# Side-chain replacements in a minibinder against an ApaG domain

The target is an ApaG domain from Verrucomicrobiota.

Target sequence: MTPLLRKLEGLTVRVDDVIYMPSLDAPQERPHPFVYFISIKNESDEKVTIRGRKWIVREDDGEVIVVEGDGVVGQSPVIAPGEHFSYNSYHVTRGDSVAEGAFFGETEDGDWVFTRIPEFQLKVPGWA

Starting binder sequence: DEEILEELRKILKRLEKKMEELFGPEEKWVSPDKMGERHGVLGNIFFLFRDAIKDILSGKIPPENAKEVMEQFERNAKKNPEIYKVFLEIVKNN

Every structure and every effect on binding here is a computed prediction, not a measurement.

## 1. Positions 44 and 76

The starting binder is our first template, the design to beat. Its N44 hydrogen-bonds to target N88, while its N76 hydrogen-bonds to target D17 and rests against target F37. Do N to M at position 44 and N to S at position 76 make the association less stable?

Yes, predicted stability falls, so the template stays. Binder M44 touches target F37 and N88, and binder S76 keeps the bond to target D17. However, the binder shifts, gaining some contacts while losing others with target Y87, L24 and S23. That rearrangement may be the cost, but we cannot blame either replacement alone.

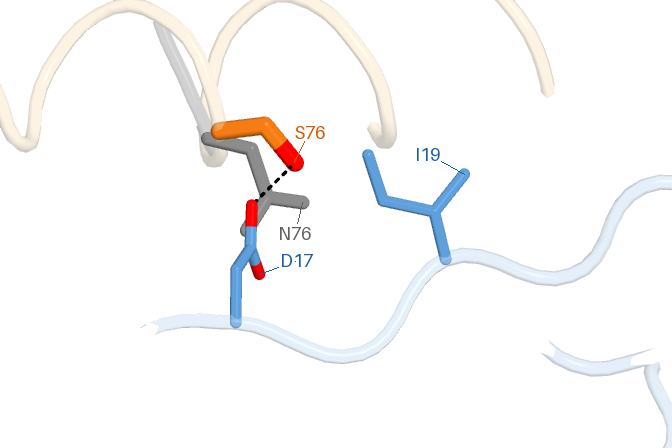
N to S at position 76 near target D17 and I19, with the old binder overlaid on the new pose (old side chain gray, new orange, target blue). Throughout, dashed lines are the polar contacts of just the one model drawn; some don't hold up in repeat predictions, and the text doesn't count them.

## 2. Position 75

Binder R75, in helix 4, forms a salt bridge with target D17. Does R to Y at position 75 sacrifice binding strength?

Yes, modelled strength drops, and we keep arginine. Tyrosine finds no lasting contact, and binder Q72 loses its hydrogen bonds to target D17 and the V18 backbone. The charge pair probably also steadies its neighbors.

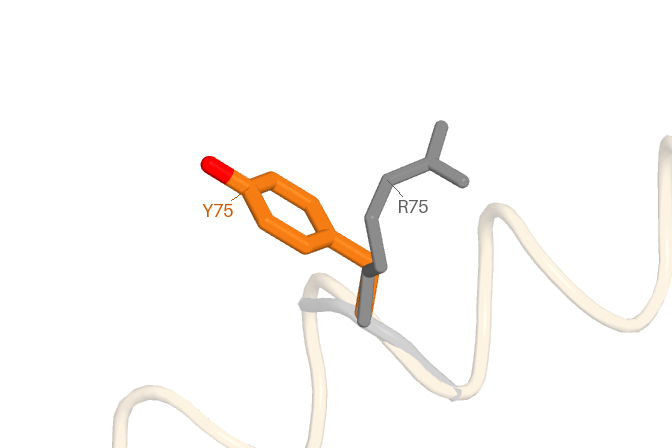
R to Y at position 75, with the old binder overlaid on the new pose and no target residue near enough to draw.

## 3. Positions 45 and 62

Binder I45, in helix 3, lies against target F37, and the binder's loop residue P62 against target W127. Is it true that I to W at position 45 and P to F at position 62 would leave binding unaffected?

No, binding is predicted to drop, and neither is kept. Binder F62 still meets target W127, but binder W45 only grazes target F37 and N88. Tryptophan may fit poorly, the loop may miss proline's rigidity, or both.

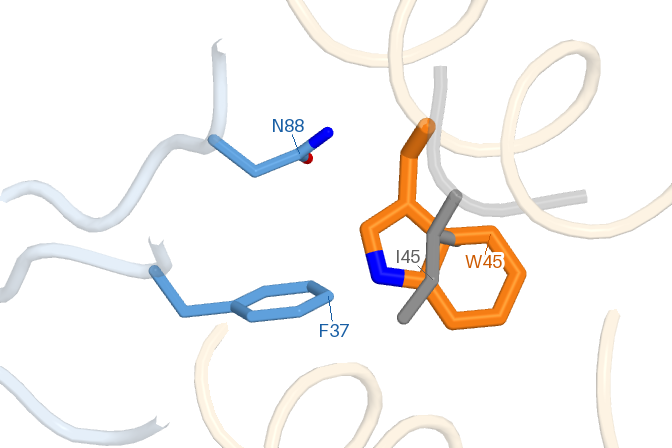
I to W at position 45, with target F37 and N88.

## 4. Position 48

Binder L48, in helix 3, nestles against target L24 and V35. With L to F at position 48, is the variant a tighter or a looser binder than the template?

Looser, by prediction, so the template stands. The ring reaches target M21, V35, F37 and N88, but the binder moves, and its K60 and Q72 lose their hydrogen bonds to the target. In this template, making room for the ring seems to cost more than it returns.

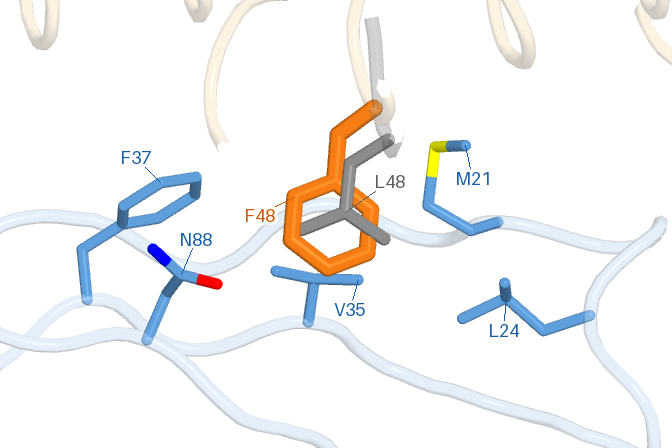
L to F at position 48, with target M21, L24, V35, F37 and N88.

## 5. Position 61

In the binder's loop, I61 sits against target P22 and W127. Is binding worse or better with I to F at position 61?

It is predicted to be far worse, and isoleucine stays. The variant cannot be placed reliably on the target, so we have no new contacts to read. Perhaps a broad, rigid ring cannot fit where the branched chain does.

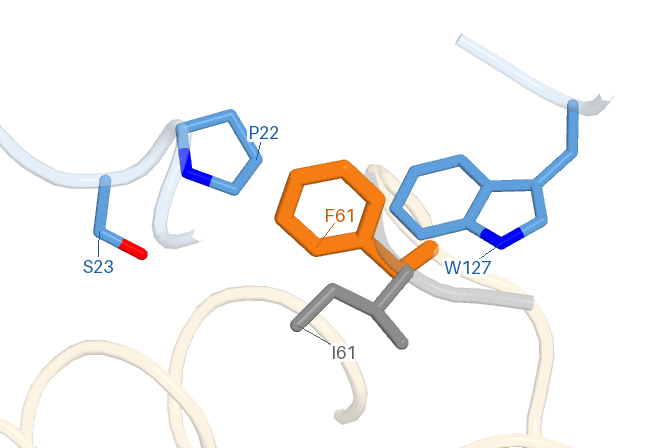
I to F at position 61, with target P22, S23 and W127.

## 6. Positions 40 and 62

Binder G40 only brushes target Q75, while binder P62 leans on target W127. In which direction do G to S at position 40 and P to M at position 62 push binding?

Sharply downward in the prediction, and both are discarded. No dependable bound arrangement emerges. Glycine permits unusual backbone angles and proline restricts them, so either replacement might reshape its loop.

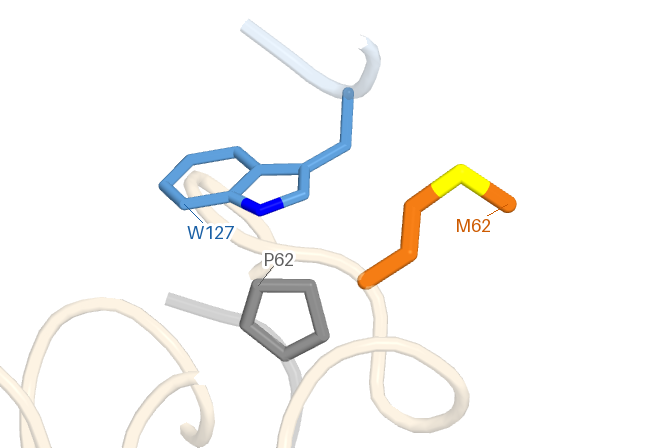
P to M at position 62, with target W127.

## 7. Position 73

Binder F73, in helix 4, touches target I19. Does F to L at position 73 make the association less stable?

No, computed stability is about the same, and the template is unchanged. Leucine also touches target I19, which suggests that this contact needs a hydrophobic group but not necessarily a ring.

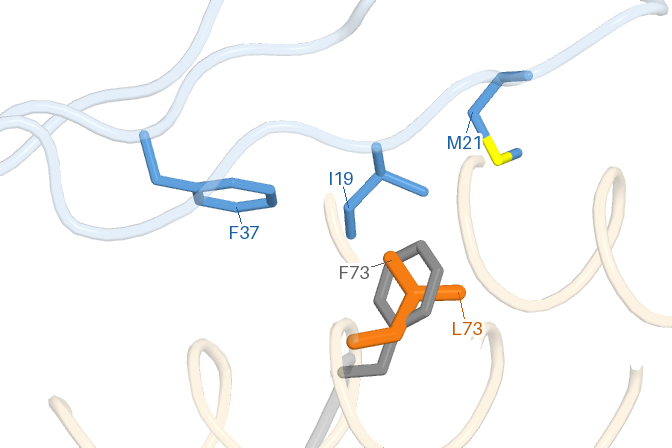
F to L at position 73, with target I19, M21 and F37.

## 8. Position 48

We return to binder L48 and its partners, target L24 and V35. Does L to E at position 48 sacrifice binding strength?

Yes, the predicted loss is large, and glutamate is rejected. The binder has no trustworthy placement. Burying a carboxylate among hydrophobic side chains would strip away its water with little compensation, a likely explanation.

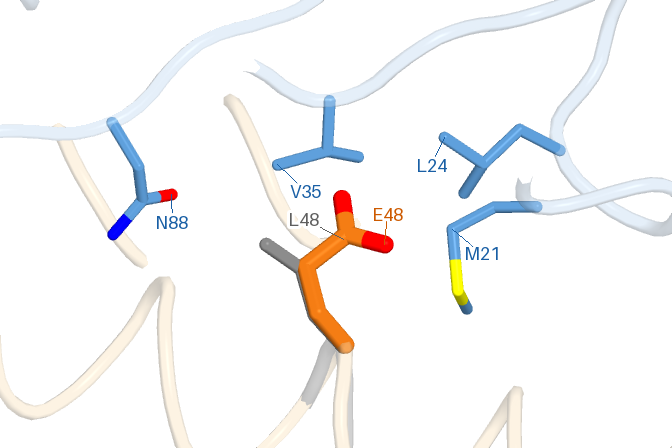
L to E at position 48, overlaid on the template's pose, with target M21, L24, V35 and N88.

## 9. Position 72

Binder Q72, in helix 4, lies against target D17 and I19, hydrogen-bonding to that aspartate and to the backbone of target V18. Would Q to K at position 72 leave binding unaffected?

No, predicted binding rises greatly, and this variant becomes the template. Lysine keeps the packing and the backbone bond but loses the hydrogen bond to target D17. The contacts alone do not explain the gain. A positive charge near that aspartate may help, although no salt bridge appears.

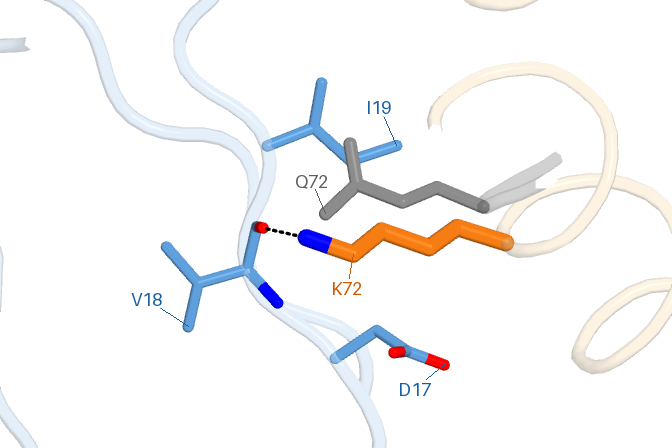
Q to K at position 72, with target D17, V18 and I19.

## 10. Positions 52 and 55

In helix 3, binder A52 touches target M21. Binder D55 touches target P22 and hydrogen-bonds to both the side chain and backbone of target S23. Do A to R at position 52 and D to A at position 55 give a tighter or a looser binder than the template?

A much looser one is predicted, with no convincing docked position, so we keep neither. Arginine may crowd a small space, and alanine cannot make aspartate's hydrogen bonds. Either could account for the loss.

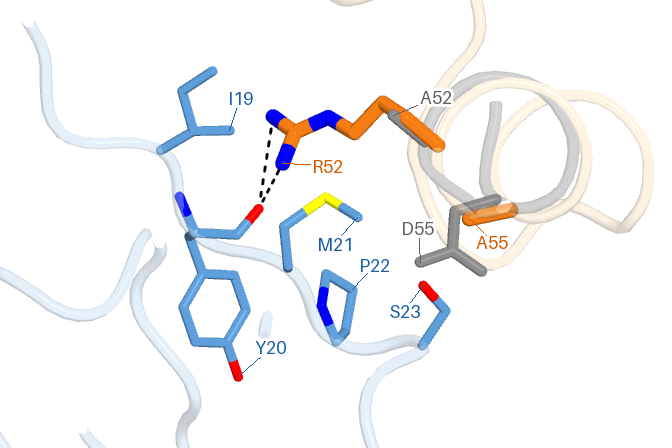
A to R at position 52 and D to A at position 55, with target I19 through S23.

## 11. Positions 44 and 45

Binder N44 hydrogen-bonds to target N88, and binder I45 contacts target F37. Is binding worse or better with N to R at position 44 and I to F at position 45?

Better, as modelled, and both enter the template. Binder R44 reaches target V73, and binder F45 meets target F37. Elsewhere, binder V69 picks up target I19, while binder K79 lets go of target S86. Arginine's reach and ring-against-ring packing are both plausible contributors, but this trial cannot separate them.

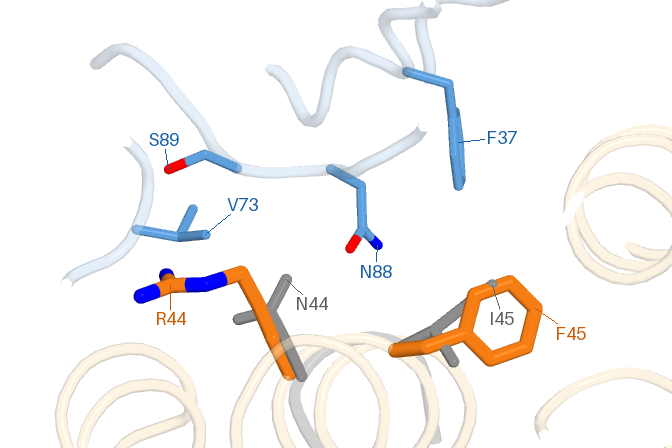
N to R at position 44 and I to F at position 45, with target F37, V73, N88 and S89.

## 12. Positions 60 and 73

The binder's loop residue K60 hydrogen-bonds to target S23, and its F73 now touches target I19 and F37. Which way do K to Y at position 60 and F to M at position 73 push binding?

Predicted binding stays about where it is, and we keep the template. Binder Y60 rests on target S23, and binder M73 on target F37. Binder L48 trades target L24 for M21, F37 and N88. The new packing may offset what is lost.

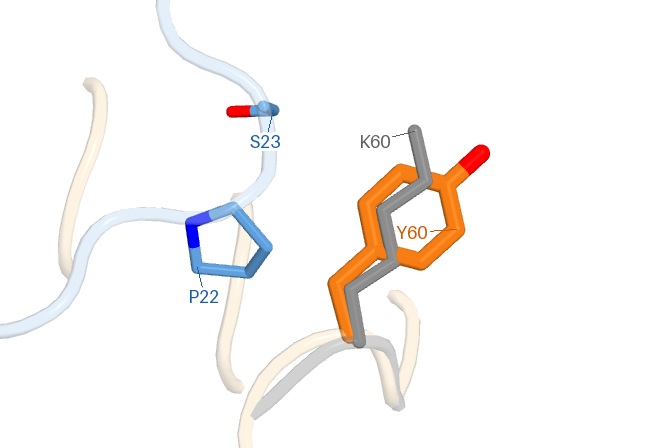
K to Y at position 60, with target P22 and S23.

## 13. Position 62

Binder P62 still lies against target W127. Does P to F at position 62, on its own, make the association less stable?

Yes, far less stable by prediction, with no reliable bound structure, so proline stays. Every variant lacking it has fared worse, suggesting that it shapes the loop for target W127. The contacts do not tell us why the loss is larger than in trial 3.

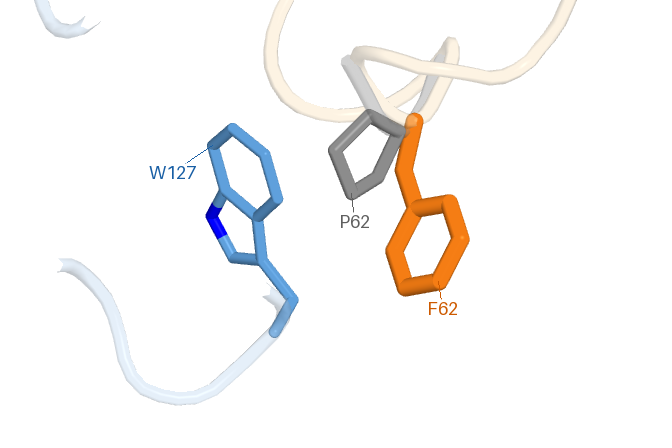
P to F at position 62, overlaid on the template's pose, with target W127.

## 14. Positions 55 and 72

Binder D55 touches target P22 and hydrogen-bonds to target S23. Binder K72 touches target D17 and I19 and bonds to the backbone of target V18. Do D to Q at position 55 and K to R at position 72 sacrifice strength?

Yes, computed strength falls steeply, and both are dropped. Binder R72 keeps lysine's contacts and adds a salt bridge to target D17. Yet binder Q55 merely touches target S23, binder K60 loses its bond to that serine, and binder V69 leaves target I19. The lost hydrogen bonds are a likely cause, consistent with trial 10, though neither trial isolates position 55.

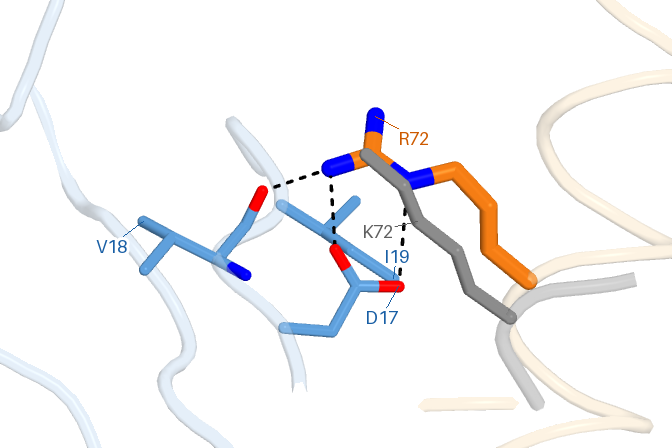
K to R at position 72, with target D17, V18 and I19.

## 15. Positions 48 and 51

Binder L48 contacts target L24 and V35, and binder D51, one helical turn along, also touches target L24. Is it true that L to F at position 48 and D to L at position 51 would leave binding unaffected?

No, binding is expected to rise, and the pair joins the template. Binder F48 keeps both partners and adds target N88, S89 and Y90. Binder L51 covers target M21 and L24, and binder P32 also reaches target L24. Exchanging a charge for leucine plausibly suits this hydrophobic patch. Since phenylalanine alone fares worse in trial 4, its value seems to depend on its new neighbor or on the replacements already adopted.

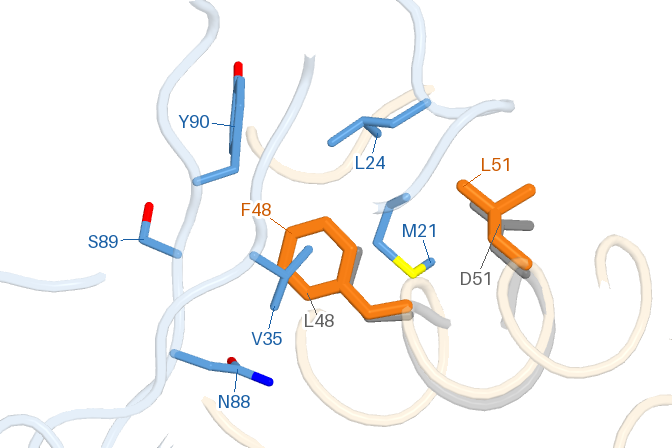
L to F at position 48 and D to L at position 51, with target M21, L24, V35, N88, S89 and Y90.

## 16. Positions 41 and 76

Binder V41, in helix 3, sits against target F85 and Y87. Binder N76 hydrogen-bonds to target D17 and touches target F37. With V to I at position 41 and N to S at position 76, is binding tighter or looser than the template's?

Neither: predicted affinity roughly matches, and the template stays. Binder I41 retains only target F85, and binder S76 only target F37. Binder K79 gains a hydrogen bond to target S39, while binder F45 loses target F37. These changes may cancel out.

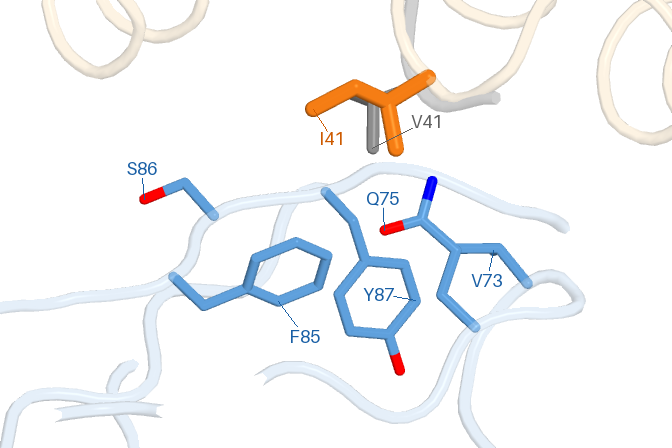
V to I at position 41, with target V73, Q75, F85, S86 and Y87.

## What this target wants from a binder

The best design of the series comes from trial 15 and is predicted to bind far better than the start. It carries R44, F45, F48, L51 and K72.

Final binder sequence: DEEILEELRKILKRLEKKMEELFGPEEKWVSPDKMGERHGVLGRFFFFFRLAIKDILSGKIPPENAKEVMEKFERNAKKNPEIYKVFLEIVKNN

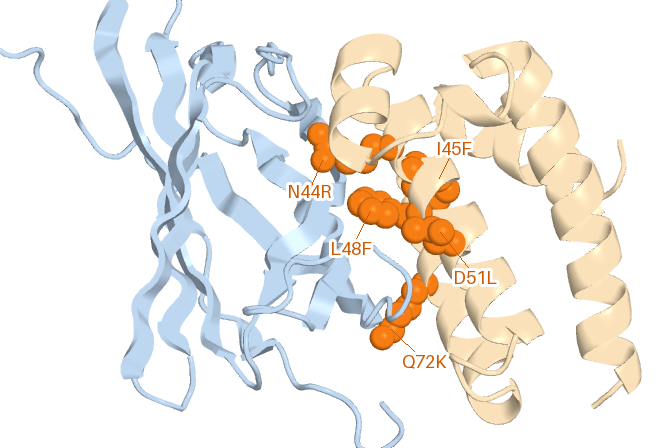
The final complex, with the target pale blue, the binder pale orange and side chains that differ from the start as orange spheres.

Along binder helix 3, the predictions favor a largely hydrophobic face. Binder V41 meets target F85 and Y87, binder F45 meets target F37, and binder F48, L51 and A52 cover the patch around target M21, L24 and V35. Alongside them, the long binder R44 reaches target V73 and N88. The gains at positions 44 and 45, and at 48 and 51, are supported only as pairs.

On helix 4, they favor positive side chains facing target D16 and D17. Binder K72 gives the largest predicted gain, and binder R75 and K79 form salt bridges. Position 73 tolerates other hydrophobic residues.

Between these regions, they favor keeping binder D55 hydrogen-bonded to target S23, and binder I61 and P62 against target W127. They argue against phenylalanine at 61 or 62, a negative charge at 48, and giving up the salt bridge at 75. Extra contacts are best avoided when they come at the price of the hydrogen bonds from binder positions 55 and 72 to the target's backbone.